# Antibody mutations at a homoserine dehydrogenase interface

The target was a sequence from the homoserine dehydrogenase of a Gammaproteobacteria bacterium, possibly a single domain of the enzyme. The site lay across its strands and neighboring loops, where hydrophobic and charged side chains mingled.

Target sequence: MSDIPIMSIEDVETACYLRMNALDQPGVLAEVSEVFAQHNISLEAVLQKEPAEGADKVHLVLLTKKVTESNINAAIAEVESFDEIEGSVARIRLEHLD

The binder was an antibody Fv, numbered here sequentially along each chain.

Starting design: VH: QVQLQESGPGLVAPSQSLSITCTVSGFSLTSDIVNWVRQPPGKGLEWLGMILILGSTSYNSALKSRLSISKDNSKSQVFLKMNSLHTDDTARYYCARLHSFIMDYWGQGTTVTVSS VL: DIVLTQSPASLSASVGETVTITCRASGNVGDNLAWYQQKQGKSPQLLVYYADELEDGVPSRFSGSGSGTQYSLKINSLQPDDFGSYYCQHVYDNIVTFGGGTKLEIK

Predicted complex (target, then binder):
Amino acid sequence: MSDIPIMSIEDVETACYLRMNALDQPGVLAEVSEVFAQHNISLEAVLQKEPAEGADKVHLVLLTKKVTESNINAAIAEVESFDEIEGSVARIRLEHLD
Amino acid sequence: QVQLQESGPGLVAPSQSLSITCTVSGFSLTSDIVNWVRQPPGKGLEWLGMILILGSTSYNSALKSRLSISKDNSKSQVFLKMNSLHTDDTARYYCARLHSFIMDYWGQGTTVTVSS
Amino acid sequence: DIVLTQSPASLSASVGETVTITCRASGNVGDNLAWYQQKQGKSPQLLVYYADELEDGVPSRFSGSGSGTQYSLKINSLQPDDFGSYYCQHVYDNIVTFGGGTKLEIK
């Protein structure tokens, strides 16, 4: 039987589709982008939907390039700790399911 | 204008395979995710699986061994195949777009009856 | 995996009444929850997304609310066209889940 190196699940790379609910205030997208940059995560696309009149939140949808599970998890945890981010970050992995 | 339309066989015998095609227009399969959902007569909605922007798939774990989803981006078509049909696979089968985590557009559905 | 439990399973009401349908999640789903209406013989139609955002073209008598694990769809001043089935739904880690449905019938 050959010995094949086993990659940890946290070393698996995938592109991710993310959504978060953020307070509608200047600089929130820049703060989120900086967290992703600090975790070596490149963004492929960003969509920010305009809030309904009178709403105090915006919906951010991000598409990342390939990133390790450990890096995306760390970035998500940091983003979720911000007062400006309401609730958890939703995620769909676009490649390499399980 | 976003549209999805299912085309399937209508009647299929038990133990055979089901193939359904979803033809989409108004969006690109390279930009949005397509889901398959079924509804047996008088029952609720059951998610079957989805094909992601980059071509990876995810399936309902209870049905995964019998399901295969694929797509042809250039033809704007998504394909559902289900093997080893049972009579309880009789249902209306839908495809639906998932855009920004919202399943916003649905096809009209196609009814598949599994009967001898 | 997240389970969505809708209640009631069926509901009878008269035109003009206000009804509330609930959806309970087995874990925190934030605002990643949608509501669909399905009239008999038709495909589901999106009513509410992101828990409380009303889809374009949906009458303002519909509203969604909730957070965490408890969500509601409220229909004020029920109209004849509102009878049918209602489903909540969310997306979790590449899995889409629907609630079991609520059938709204005319009394």

All structures and changes in binding described here were predicted, and none was measured. Each round was built on, and compared with, the best design so far.

## 1. Heavy S56I + light Y50H

Heavy S56, in CDR-H2, hydrogen-bonded to the backbone of target L94, while light Y50, in CDR-L2, rested against target R19 and H59. The pair ranked far worse, with no reliable placement on the target. Losing the serine hydroxyl or shrinking the aromatic ring could have been responsible.

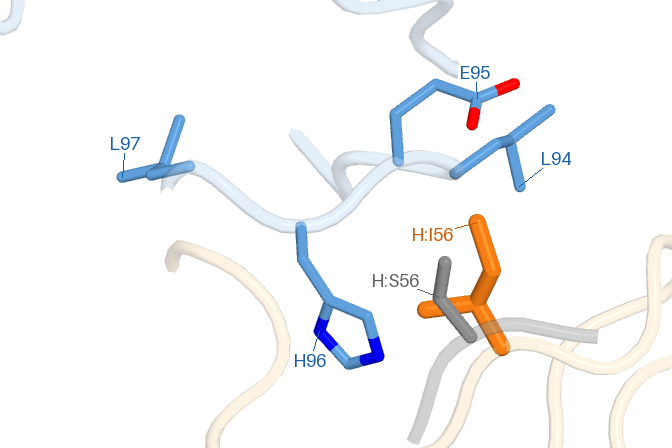
Heavy S56I beside target L94, E95, H96 and L97, with the old side chain gray, the new one orange and target residues blue. These views use one predicted model apiece and draw its polar contacts as dashes; the text counts only contacts that most of the models share.

## 2. Heavy I53E + light N32I

Heavy I53 (CDR-H2) grazed target L94, and light N32 (CDR-L1) grazed target R19 and A90. This variant ranked far worse and could not be placed with confidence. A charge beside the leucine, or lost polarity beside the arginine, may have been costly.

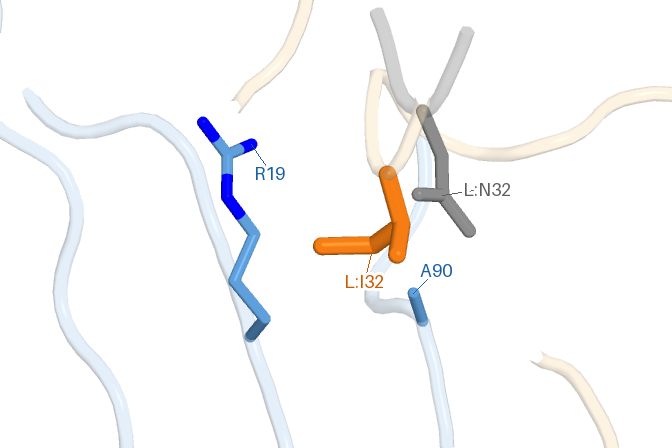
Light N32I with target R19 and A90.

## 3. Heavy T57L

Heavy T57, in CDR-H2, only brushed target L97. Leucine ranked worse and made no lasting contact. The contacts offered little explanation, though threonine may have suited the local backbone better.

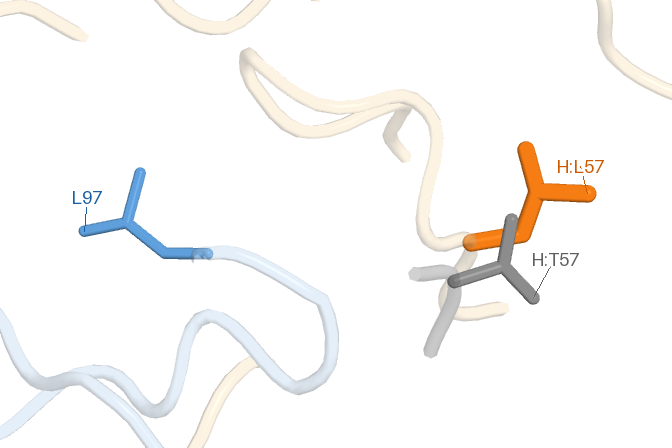
Heavy T57L near target L97.

## 4. Heavy S58A

Heavy S58, also in CDR-H2, had no consistent target partner. The ranking was essentially unchanged, and S58 stayed. Alanine found no partner either, suggesting that the hydroxyl mattered little.

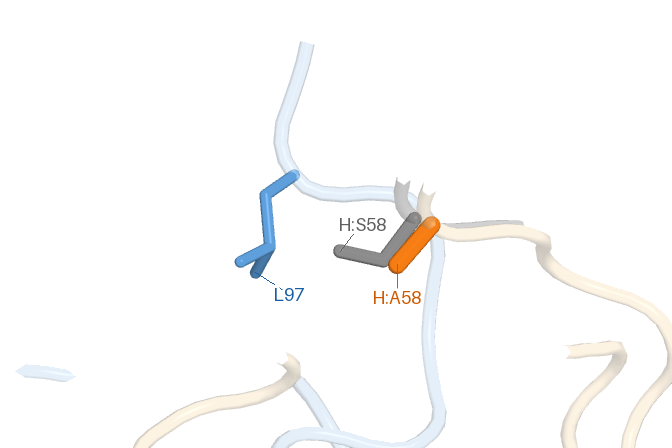
Heavy S58A with target L97.

## 5. Heavy L54I + heavy F101Y

Heavy L54 (CDR-H2) lay against target L94 and E95. Heavy F101 (CDR-H3) nestled among target Y17, L18, R19, A90, R91 and I92. Together the mutations ranked far worse, leaving the binding arrangement uncertain. The enclosed ring may have had no room for a hydroxyl, but isoleucine's branching could also have strained CDR-H2.

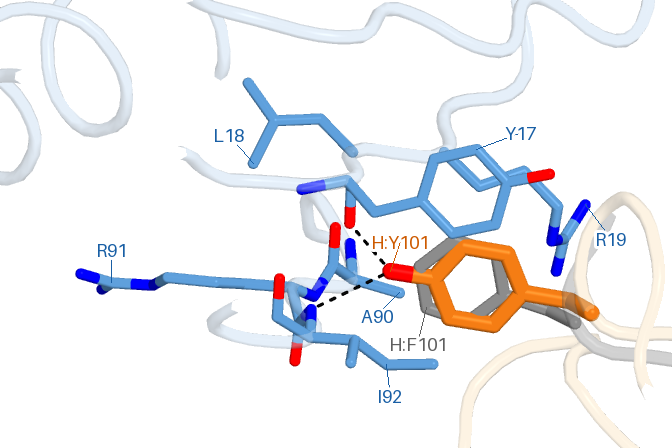
Heavy F101Y among target Y17, L18, R19, A90, R91 and I92.

## 6. Light V91M

Light V91, in CDR-L3, leaned on target I92. Methionine ranked about level, so valine was retained. The longer side chain met the same isoleucine and apparently added nothing useful. Elsewhere, a hydrogen bond to target Y17 passed from the backbone of heavy S100 to that of heavy S31.

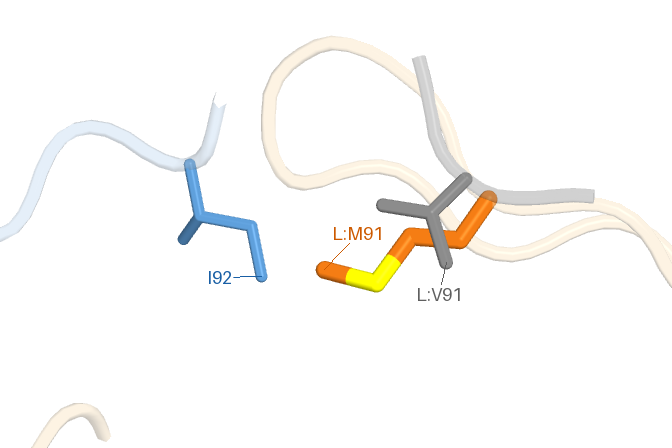
Light V91M against target I92.

## 7. Light D31W

Light D31, in CDR-L1, formed salt bridges with target R19 and K57 and a hydrogen bond with target N21. With tryptophan, the design ranked worse. The ring touched target N21, H59 and E86, but the aspartate's polar links vanished, as did heavy-chain hydrogen bonds to target Y17 and L94. Added packing probably could not replace charge pairing on this basic patch.

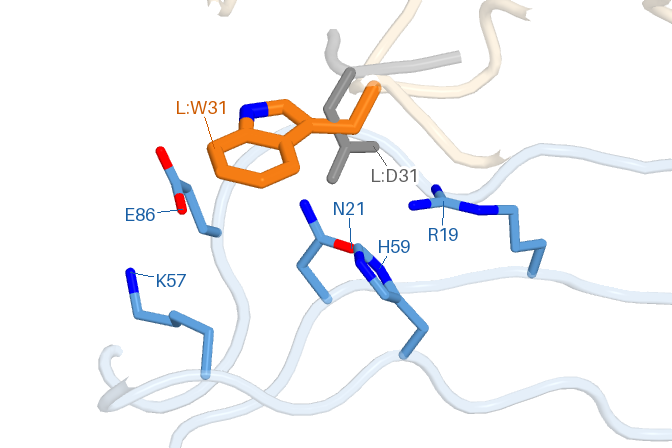
Light D31W with target R19, N21, K57, H59 and E86.

## 8. Light Y92D

Light Y92, in CDR-L3, made no sustained contact with the target. Aspartate ranked better and was carried forward. It sat against target A90 and hydrogen-bonded to the backbone of target R91, while the bond to target Y17 moved as in round 6. A short hydrogen-bond acceptor seemed to fit this strand where the bulky ring had not.

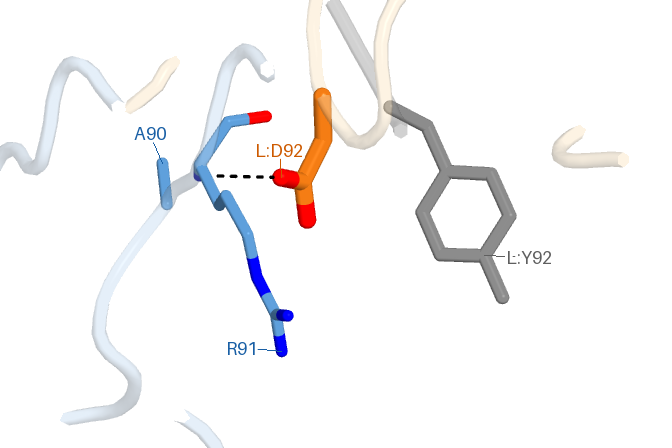
Light Y92D beside target A90 and R91.

## 9. Heavy I53L + heavy S100Y

In the best design so far, heavy I53 rested on target L94, and heavy S100 (CDR-H3) skimmed target R19, L47 and V61. The combination ranked better, and both mutations were kept.

Heavy L53 added a backbone-to-backbone hydrogen bond with target L94, while heavy S56 lost its bond to that residue. Heavy Y100 covered target Y17, V61 and L63 and bonded to Y17 through its backbone. Covering this hydrophobic patch and pairing the backbones were both plausible gains, but their shares could not be separated.

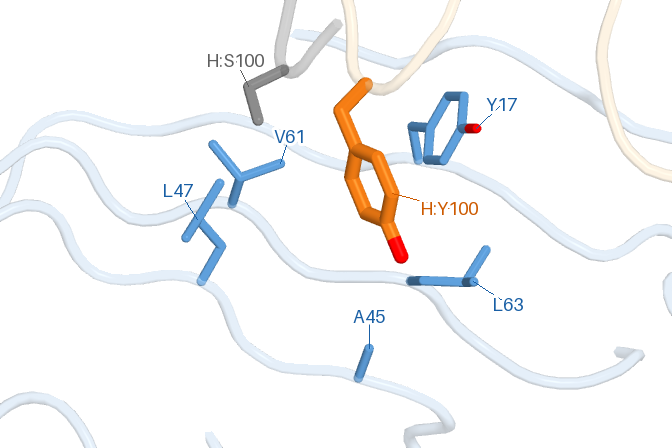
Heavy S100Y with target Y17, A45, L47, V61 and L63.

## 10. Heavy Y100L + light D92K

Heavy Y100 lay over target Y17, V61 and L63, and light D92 held the backbone of target R91. Replacing both ranked far worse. The binder shifted: heavy L100 met target L47, K49 and V61, light K92 only grazed target V89 and R91, and heavy L53 lost its backbone bond. Leucine probably covered the patch less well, and lysine could not accept a hydrogen bond as aspartate had. Either could have driven the loss.

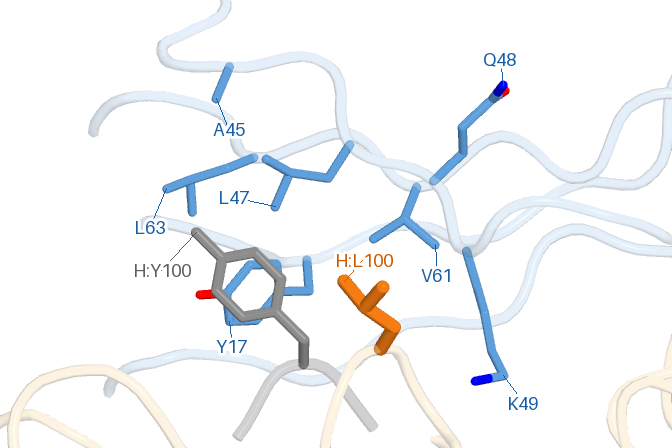
Heavy Y100L with target Y17, A45, L47, Q48, K49, V61 and L63.

## 11. Heavy L54P + light E53D

Heavy L54 now contacted target E95 and H96, while light E53 (CDR-L2) reached target K49 and H59. This pair ranked worse. Heavy P54 touched target L94 and E95, but neighboring L53 lost its backbone bond, and light D53 scarcely reached target H59. Proline may have distorted the loop, and aspartate may have been too short.

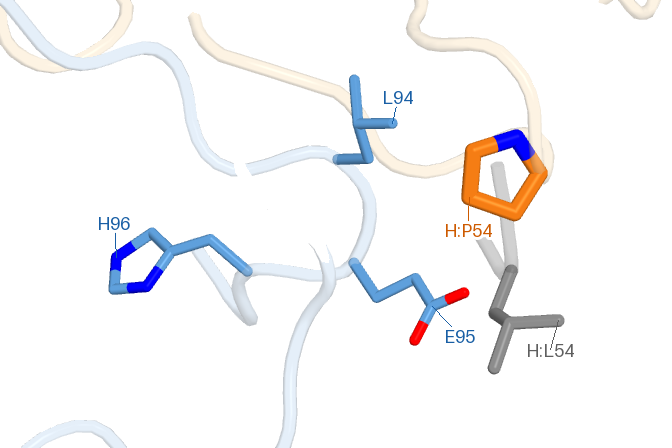
Heavy L54P near target L94, E95 and H96.

## 12. Heavy L53I + heavy F101P

Heavy L53 paired with the backbone of target L94, and heavy F101 filled its pocket, which now included target V61. The result ranked far worse, with no dependable model of the complex. Proline removed the ring and constrained CDR-H3, a likely cost, although the return to isoleucine may have contributed.

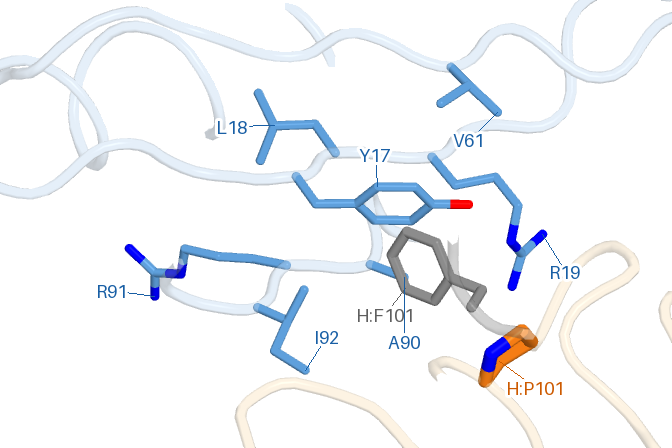
Heavy F101P among target Y17, L18, R19, V61, A90, R91 and I92.

## 13. Heavy T30M + light N94Y

Heavy T30 (CDR-H1) had no regular target contact. Light N94 (CDR-L3) fitted against target I92 and R93 and hydrogen-bonded to the R93 backbone. The double mutant ranked far worse, and its position was unresolved. Tyrosine may have been too large to preserve that bond, though methionine's effect remained unknown.

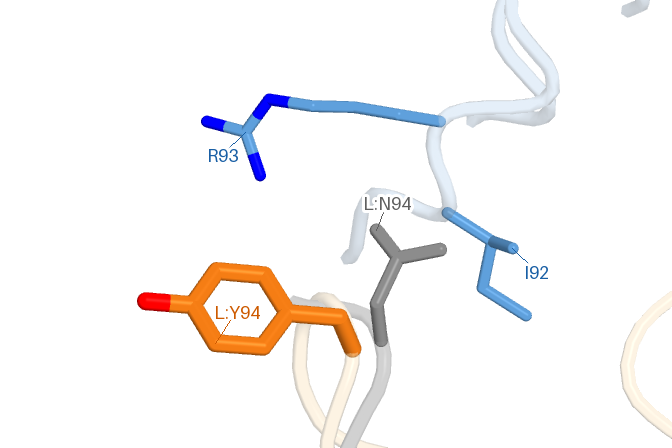
Light N94Y with target I92 and R93, the variant overlaid on the earlier design's pose.

## 14. Heavy L54G + light G30N

Heavy L54 touched target E95 and H96, and light G30 (CDR-L1) bonded through its backbone to target R19 and N21. These mutations ranked better and joined the best design so far.

Heavy G54 formed a backbone-to-backbone hydrogen bond with target E95. Light N30 kept glycine's bonds and added others to the side chain and backbone of target S88. Glycine's flexibility may have extended the CDR-H2 pairing while asparagine anchored CDR-L1, but neither was tested alone.

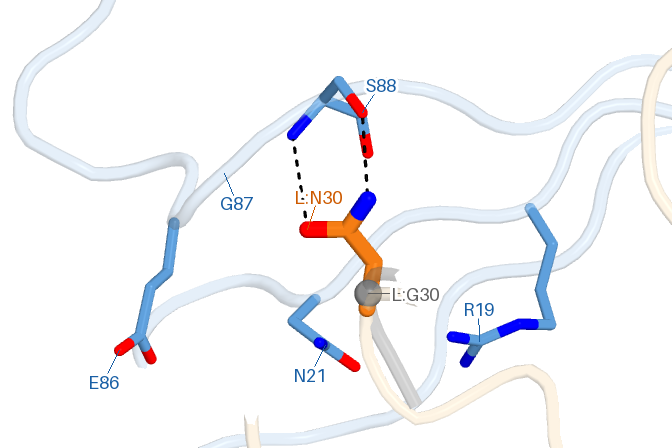
Light G30N with target R19, N21, E86, G87 and S88.

## 15. Light N30H + light V91F

Light N30 linked target R19, N21 and S88, and light V91 lay against target I92. The larger pair ranked far worse. Light H30 kept bonds to target R19 and the S88 side chain but lost those to N21 and the S88 backbone. Light F91 still met only target I92, and the CDR-H2 contacts rearranged. Either ring could have crowded the interface.

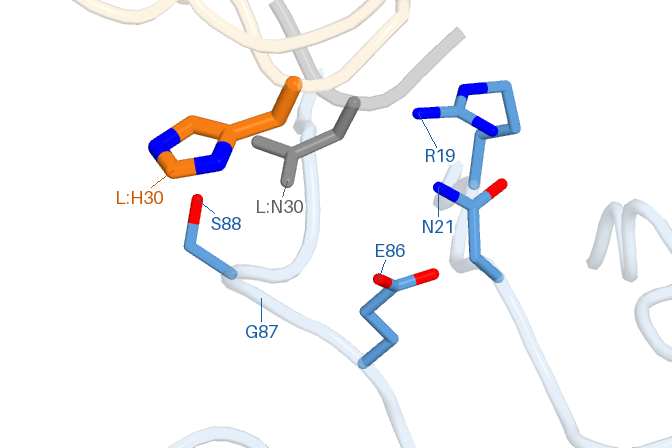
Light N30H with target R19, N21, E86, G87 and S88.

## The final design and what the target wants

The round 14 design was the overall best, carrying heavy I53L + S100Y + L54G and light Y92D + G30N. It ranked far better than the start, with a confidently predicted interface.

Final design: VH: QVQLQESGPGLVAPSQSLSITCTVSGFSLTSDIVNWVRQPPGKGLEWLGMILLGGSTSYNSALKSRLSISKDNSKSQVFLKMNSLHTDDTARYYCARLHYFIMDYWGQGTTVTVSS VL: DIVLTQSPASLSASVGETVTITCRASGNVNDNLAWYQQKQGKSPQLLVYYADELEDGVPSRFSGSGSGTQYSLKINSLQPDDFGSYYCQHVDDNIVTFGGGTKLEIK

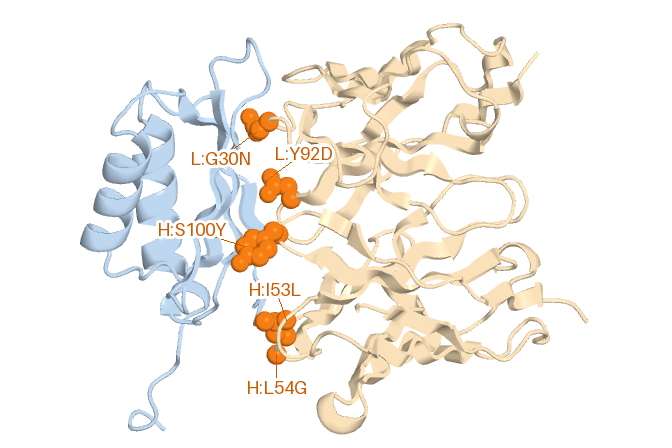
The final complex, with the target pale blue, the binder pale orange and side chains that differ from the start as orange spheres.

The predictions favored an aromatic center: phenylalanine at heavy 101 between target Y17, R19 and I92, and tyrosine at heavy 100 over target Y17, L47, V61 and L63. Beside it, leucine and glycine at heavy 53 and 54 paired with the backbone of target L94 and E95.

On the light chain, they favored compact polar residues: N30 at target S88, D31 at target N21, and D92 and N94 along the backbone of target R91 and R93. Light D93 supplied a salt bridge to target R93, light Y50 covered target R19 and H59, and valine sufficed at light 91.

The clearest mutations to avoid, each tested alone, were light D31W and heavy T57L. Paired mutations also argued, less directly, against altering heavy F101, placing proline at heavy 54, reversing the charge at light 92, or putting rings at light 30, 91 and 94.